Engineer: The target is a hemerythrin domain-containing protein from Myxococcota.

Target sequence: MHRSGPGRILVELEAQHAELRKMMDRCEESIDELEQGRIDVADIARETARLRLAFTAHNTFEEQSLRPILLANDAFGIVRCDRMIEDHIAEHRELRERMQAATDSTAHLRDVIETLRAHLDAEERYLLTAKVLRAHAVGE

Starting minibinder: SEKIERLKREISSVETVKEEMRKMVEKYAGKSESIREAVATEVNESLEWLQRLENSLREELKEEKEAQ

Analyst: Every structure and binding change here is a model's prediction, not a measurement.

Engineer: What do E42L and S46V do together in the binder's second helix?

Analyst: Glu42 forms a salt bridge with target Arg52 and touches target Leu53 and Thr56, while Ser46 hydrogen-bonds to the same arginine. Computed binding goes down sharply, and no reliable complex emerges. Stripping two polar partners from Arg52 is a plausible cause, though the edits cannot be separated.

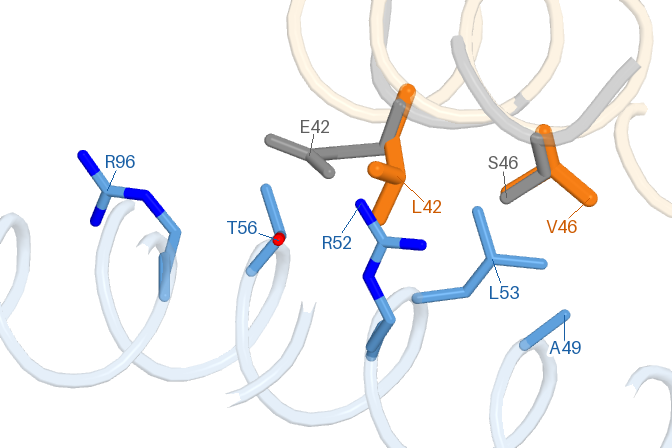
E42L and S46V near target Ala49, Arg52, Leu53, Thr56 and Arg96, with old side chains gray, new ones orange and target residues blue. Only one of the repeated predictions is pictured each time, with dashes for its possible hydrogen bonds; a bond that most other predictions lack is treated as absent in the text.

Engineer: What about E10D, in the first helix?

Analyst: Glu10 rests against target Asp40. The variant underperforms the starting design in silico. Aspartate puts its negative charge close to that of Asp40, which suggests repulsion.

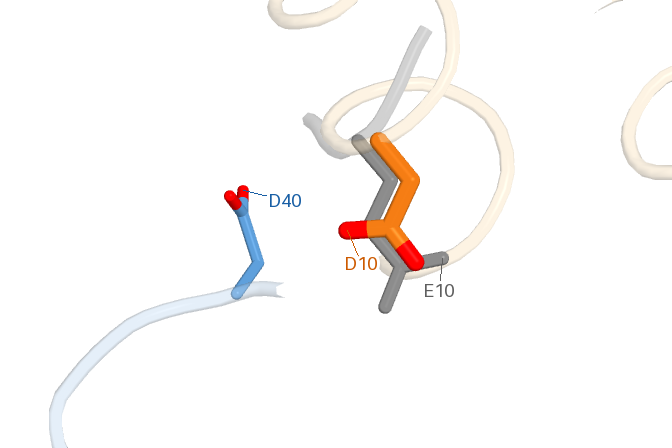
E10D beside target Asp40.

Engineer: Binder Met24 lies against target Arg50 and Leu53. How does M24F fare?

Analyst: It is expected to be a weaker binder. The ring keeps both contacts and binder Glu42 gains a salt bridge to target Arg96, but binder Tyr28 loses target Leu53. The rigid ring may crowd its neighbour.

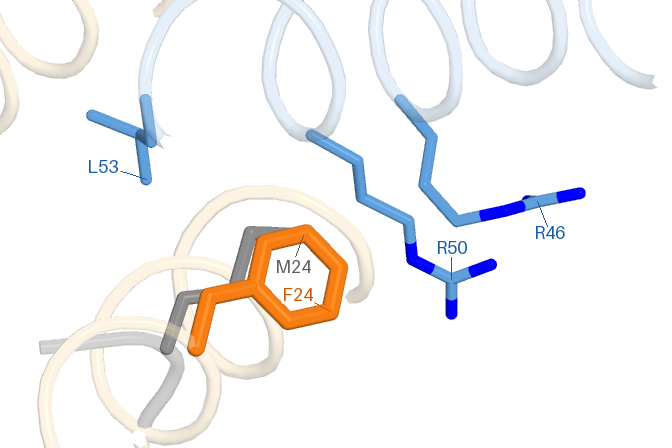
M24F with target Arg46, Arg50 and Leu53.

Engineer: And V39L, where the binder's valine meets target Leu53 and Ala57?

Analyst: That is predicted to diminish binding greatly. Leucine adds target Thr56, but binder Ser13, Val17 and Tyr28 lose contact with target Asp40, Ala42 and Leu53, respectively. The longer side chain probably shifts how the whole binder sits.

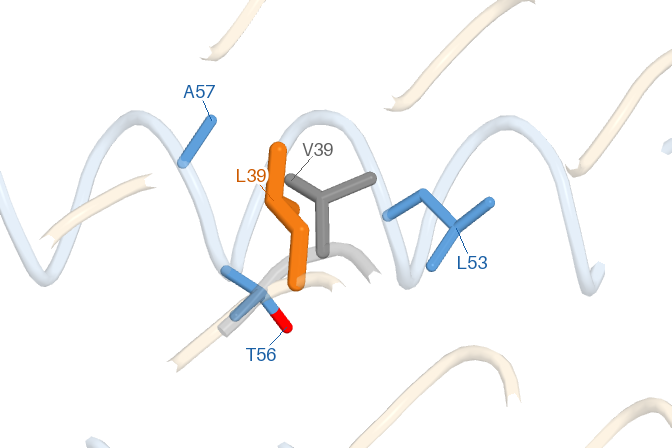
V39L with target Leu53, Thr56 and Ala57.

Engineer: Binder Ala38 only grazes target Thr56 and Thr60. What happens with A38V?

Analyst: Computed binding goes down. Valine settles against Thr56, and binder Glu42 pairs with target Arg96, so the contacts don't explain the decline.

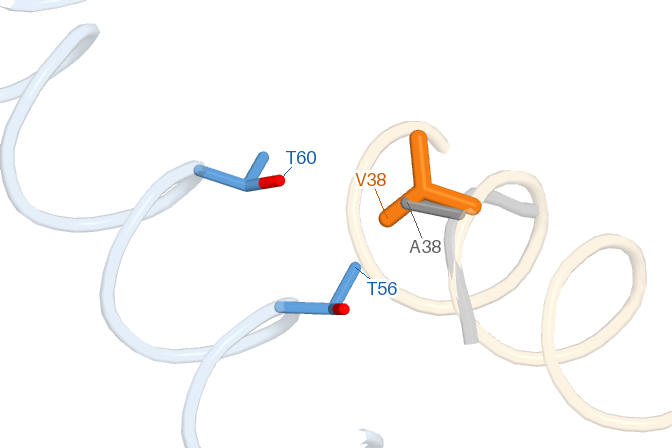
A38V beside target Thr56 and Thr60.

Engineer: How about S13I with Y28H, both in the first helix?

Analyst: Ser13 hydrogen-bonds to target Asp40. Tyr28 covers target Leu53 and Ala57 and hydrogen-bonds to the backbone of target Ala54. The pair is far less likely to bind, by the model, with no dependable placement. Isoleucine cannot replace serine's hydrogen bond and histidine offers less nonpolar surface, so either could matter.

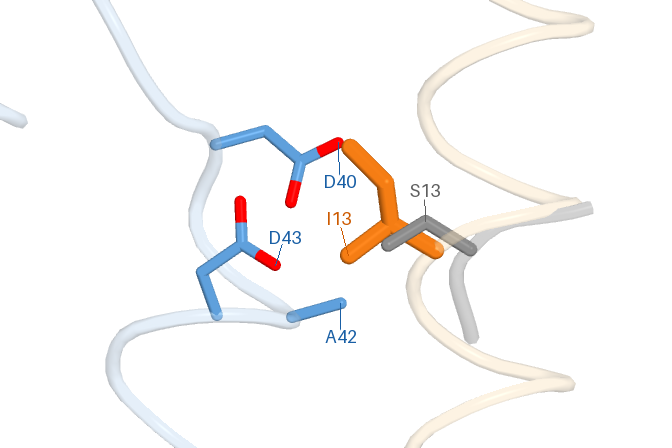
S13I overlaid on the earlier design's pose, near target Asp40, Ala42 and Asp43.

Engineer: Binder Ile35 sits against target Ala57, Thr60 and Phe61. What does I35L do?

Analyst: It underperforms by a wide margin in silico, leaving the binding geometry uncertain. Leucine has the same size but branches differently, so this patch seems sensitive to shape.

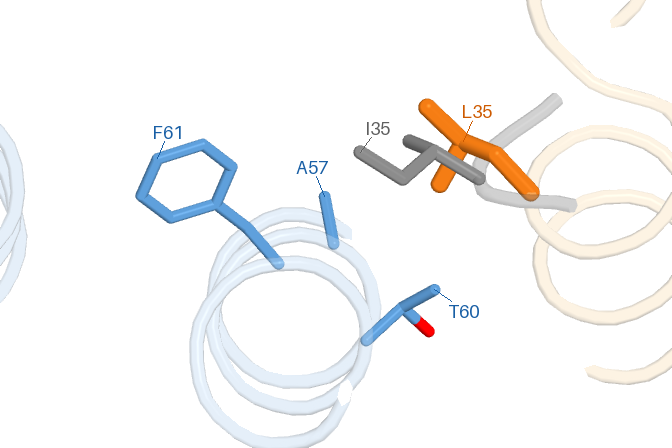
I35L with target Ala57, Thr60 and Phe61.

Engineer: And V17D, where the binder touches target Ala42 and Arg46?

Analyst: A much weaker binder is expected, and the model cannot place it with confidence. Despite the nearby arginine, burying a charge where valine made nonpolar contact is probably costly.

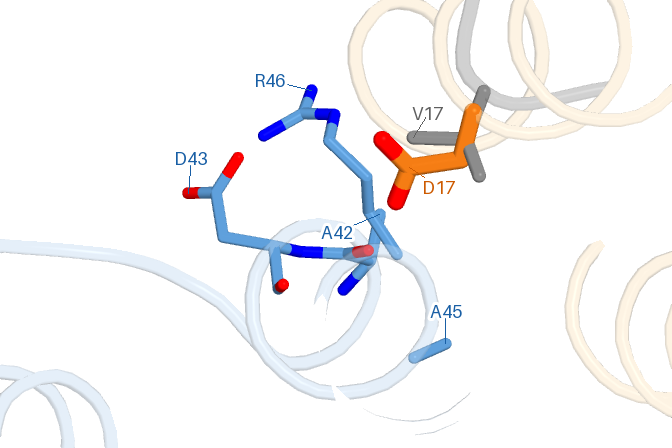
V17D overlaid on the earlier pose, near target Ala42, Asp43, Ala45 and Arg46.

Engineer: What comes of combining E20R and M21S?

Analyst: Binder Glu20 forms a salt bridge with target Arg46, and Met21 lies over target Ala49 and Leu53. Computed binding falls steeply, without a trustworthy structure. Repulsion between arginines, lost nonpolar packing or both could be responsible.

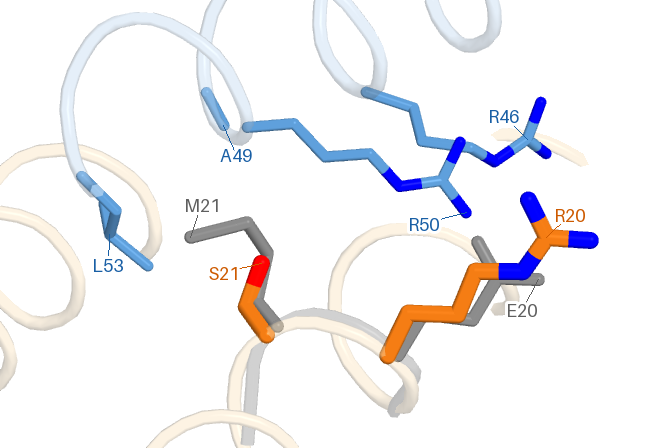
E20R and M21S overlaid on the earlier pose, near target Arg46, Ala49, Arg50 and Leu53.

Engineer: What if only that partner of target Arg46 changes, through E20G?

Analyst: This too is predicted to diminish binding greatly. Glycine makes no lasting contact and binder Trp49 loses target Ala45, although binder Glu42 gains target Arg96. The missing Arg46 bridge likely matters, and glycine may also loosen the helix.

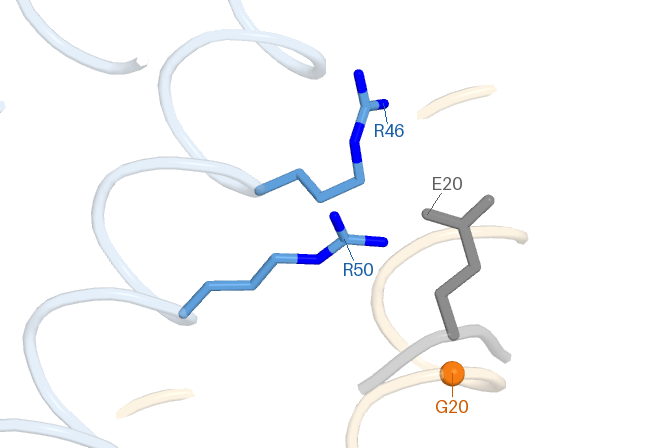
E20G near target Arg46 and Arg50.

Engineer: How does I35L behave alongside S46M?

Analyst: Binder Ile35 touches target Ala57, Thr60 and Phe61, and Ser46 hydrogen-bonds to target Arg52. The variant is far less likely to bind, by the model. Methionine reaches target Ala49, Arg52 and Leu53 without that hydrogen bond, leucine misses Phe61, and first-helix contacts rearrange. Given its earlier result, I35L could account for the drop alone.

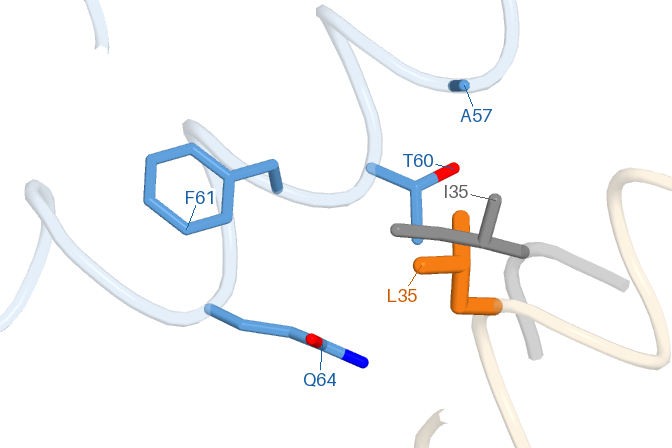
I35L with target Ala57, Thr60, Phe61 and Gln64.

Engineer: The starting design is still the running best. What about E10I with E45Q?

Analyst: Binder Glu10 touches target Asp40, and Glu45 forms a salt bridge with target Arg52. This pair outperforms the start in silico and becomes the running best. Ile10 keeps the Asp40 contact and Gln45 hydrogen-bonds to Arg52. Binder Val14 gains target Ala42, while Ser13 loses its bond to Asp40. Removing a negative charge beside Asp40 may help, but neither edit is tested alone.

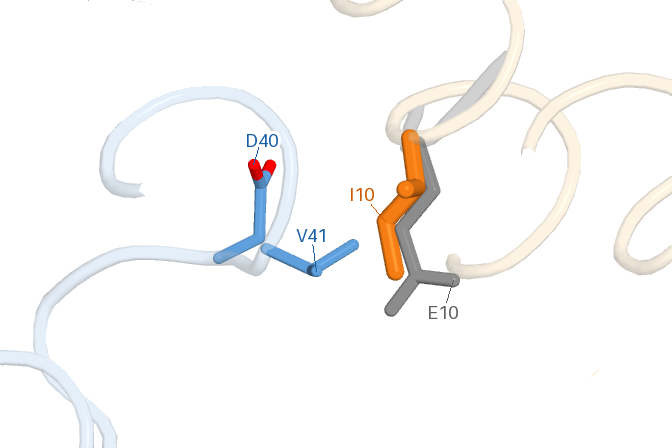
E10I beside target Asp40 and Val41.

Engineer: With those carried forward, what do V39I and E42Y do?

Analyst: Binder Val39 meets target Leu53 and Ala57, while Glu42 pairs with target Arg52 and touches Thr56. Computed binding drops far below the running best, and no convincing complex forms. Added bulk or the lost charge pair may be to blame.

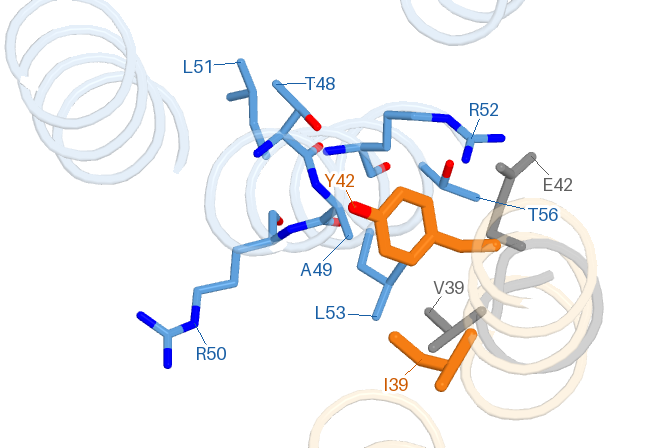
V39I and E42Y overlaid on the earlier pose, near target Ala49, Arg52, Leu53 and Thr56.

Engineer: And E42D, at that same contact with target Arg52 and Thr56?

Analyst: It is predicted to boost binding and joins the running best. Aspartate keeps the salt bridge, nestles against target Arg52, Leu53 and Thr56, and hydrogen-bonds to Thr56, though binder Val17 loses target Ala42. The shorter acid seems to fit more snugly while preserving the charge.

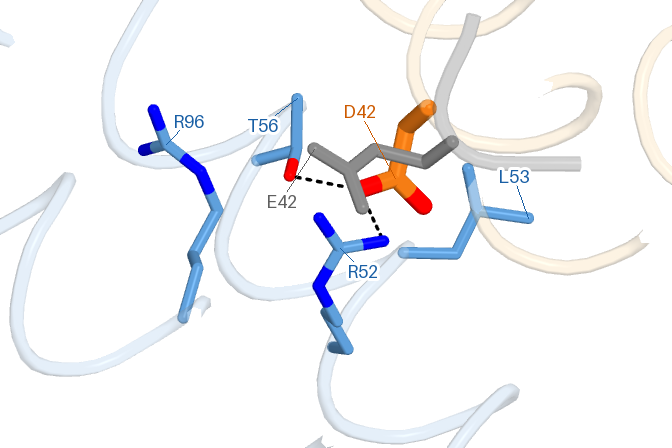
E42D with target Arg52, Leu53, Thr56 and Arg96.

Engineer: From there, how do I35N and V39G fare?

Analyst: Binder Ile35 now touches target Thr60 and Phe61, and Val39 touches target Leu53 and Ala57. The variant heavily underperforms in silico, with no clear docking position. Both edits remove nonpolar surface, probably undoing the packing on this patch.

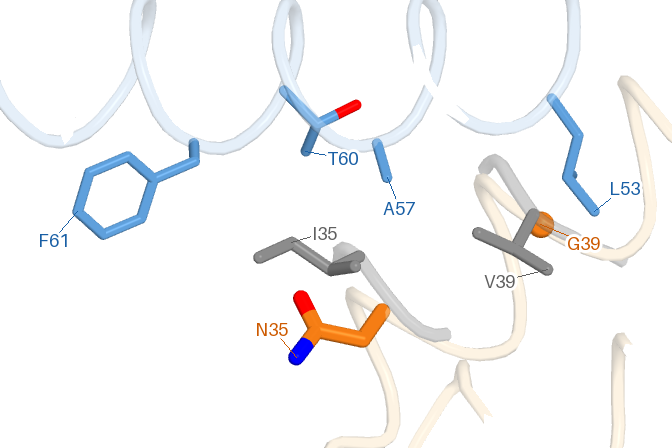
I35N and V39G overlaid on the earlier pose, near target Leu53, Ala57, Thr60 and Phe61.

Engineer: What about Y28F with L53V, at the binder's own Leu53?

Analyst: Binder Tyr28 covers target Leu53 and Ala57, whereas binder Leu53 just brushes target Ala45. The result is expected to be a far weaker binder, with contacts too uncertain to read. The tyrosine hydroxyl may matter, or valine may unsettle the binder's helix.

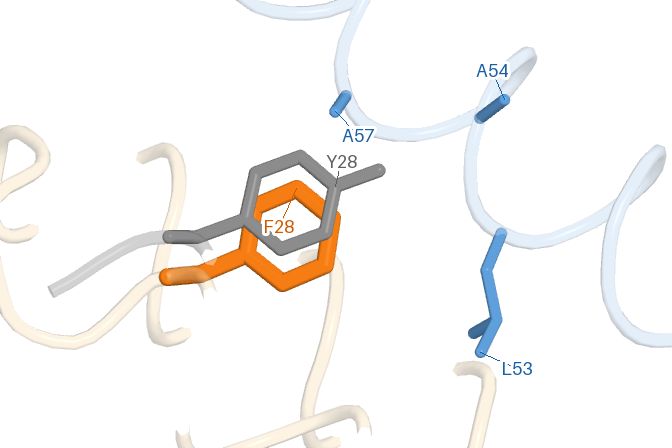
Y28F with target Leu53, Ala54 and Ala57.

Engineer: Binder Met21 contacts target Ala49 in the running best. What does M21F change?

Analyst: The design is less likely to bind, by the model. Phenylalanine keeps Ala49 and adds target Arg50 and Leu53, so the contacts offer no clear reason.

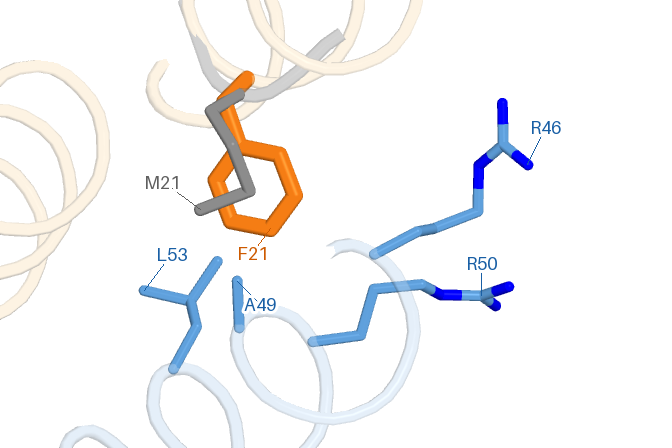
M21F with target Arg46, Ala49, Arg50 and Leu53.

Engineer: And the trial pairing I35H with L50Q?

Analyst: Binder Ile35 rests on target Thr60 and Phe61, while Leu50 hardly reaches target Ala45. Computed binding goes down sharply, and the arrangement is unresolved. The more polar replacements could disrupt the interface, the binder's own packing or both.

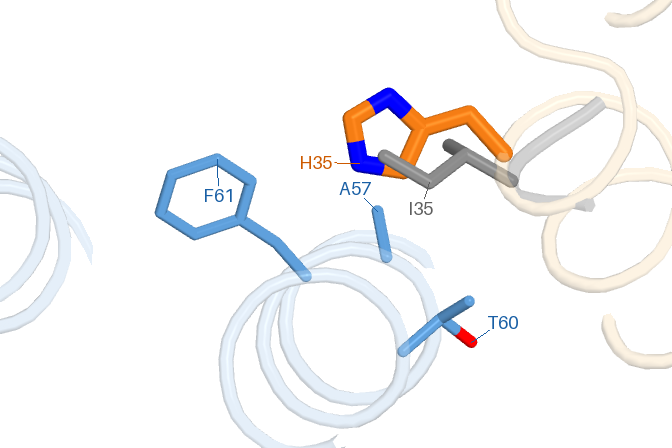
I35H overlaid on the earlier pose, near target Ala57, Thr60 and Phe61.

Engineer: Which design is best overall?

Analyst: The one carrying E10I, E42D and E45Q, which is expected to be a much stronger binder than the start and has a confidently predicted interface.

Its sequence: SEKIERLKRIISSVETVKEEMRKMVEKYAGKSESIREAVATDVNQSLEWLQRLENSLREELKEEKEAQ

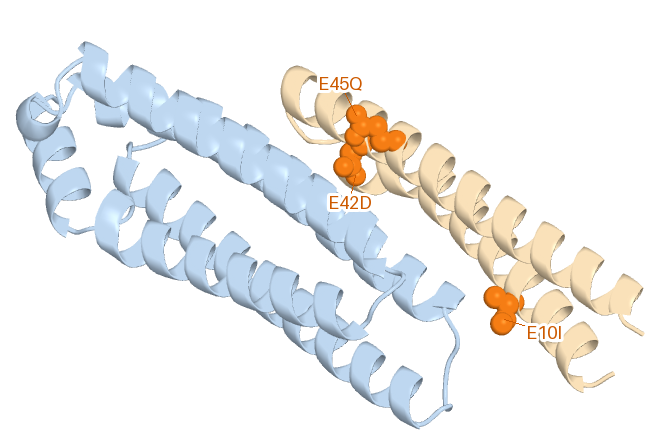
The final complex, with the target pale blue, the binder pale orange and the side chains changed from the start as orange spheres.

Engineer: So what does this target want from a binder?

Analyst: The predictions favor closely fitted nonpolar side chains along target Ala49, Leu53, Ala57 and Phe61, supplied by binder Met21, Met24, Tyr28, Ile35, Val39 and Val43. Binder Val14, Val17 and Trp49 extend that packing to target Ala42, Arg46 and Ala45, respectively.

They also favor polar partners for two target arginines: binder Glu20 for Arg46, and the short acid Asp42 for Arg52, with hydrogen bonds from binder Gln45 and Ser46. Beside target Asp40, an uncharged residue at binder position 10 appears suitable, though that rests partly on a paired edit.

The predictions argue against extra bulk at binder positions 21, 24, 38 and 39, reshaping Ile35, placing aspartate at 10 or 17, and removing the acid at 20 or, less certainly, at 42. Matching shape and charge appears to count for more than adding contacts.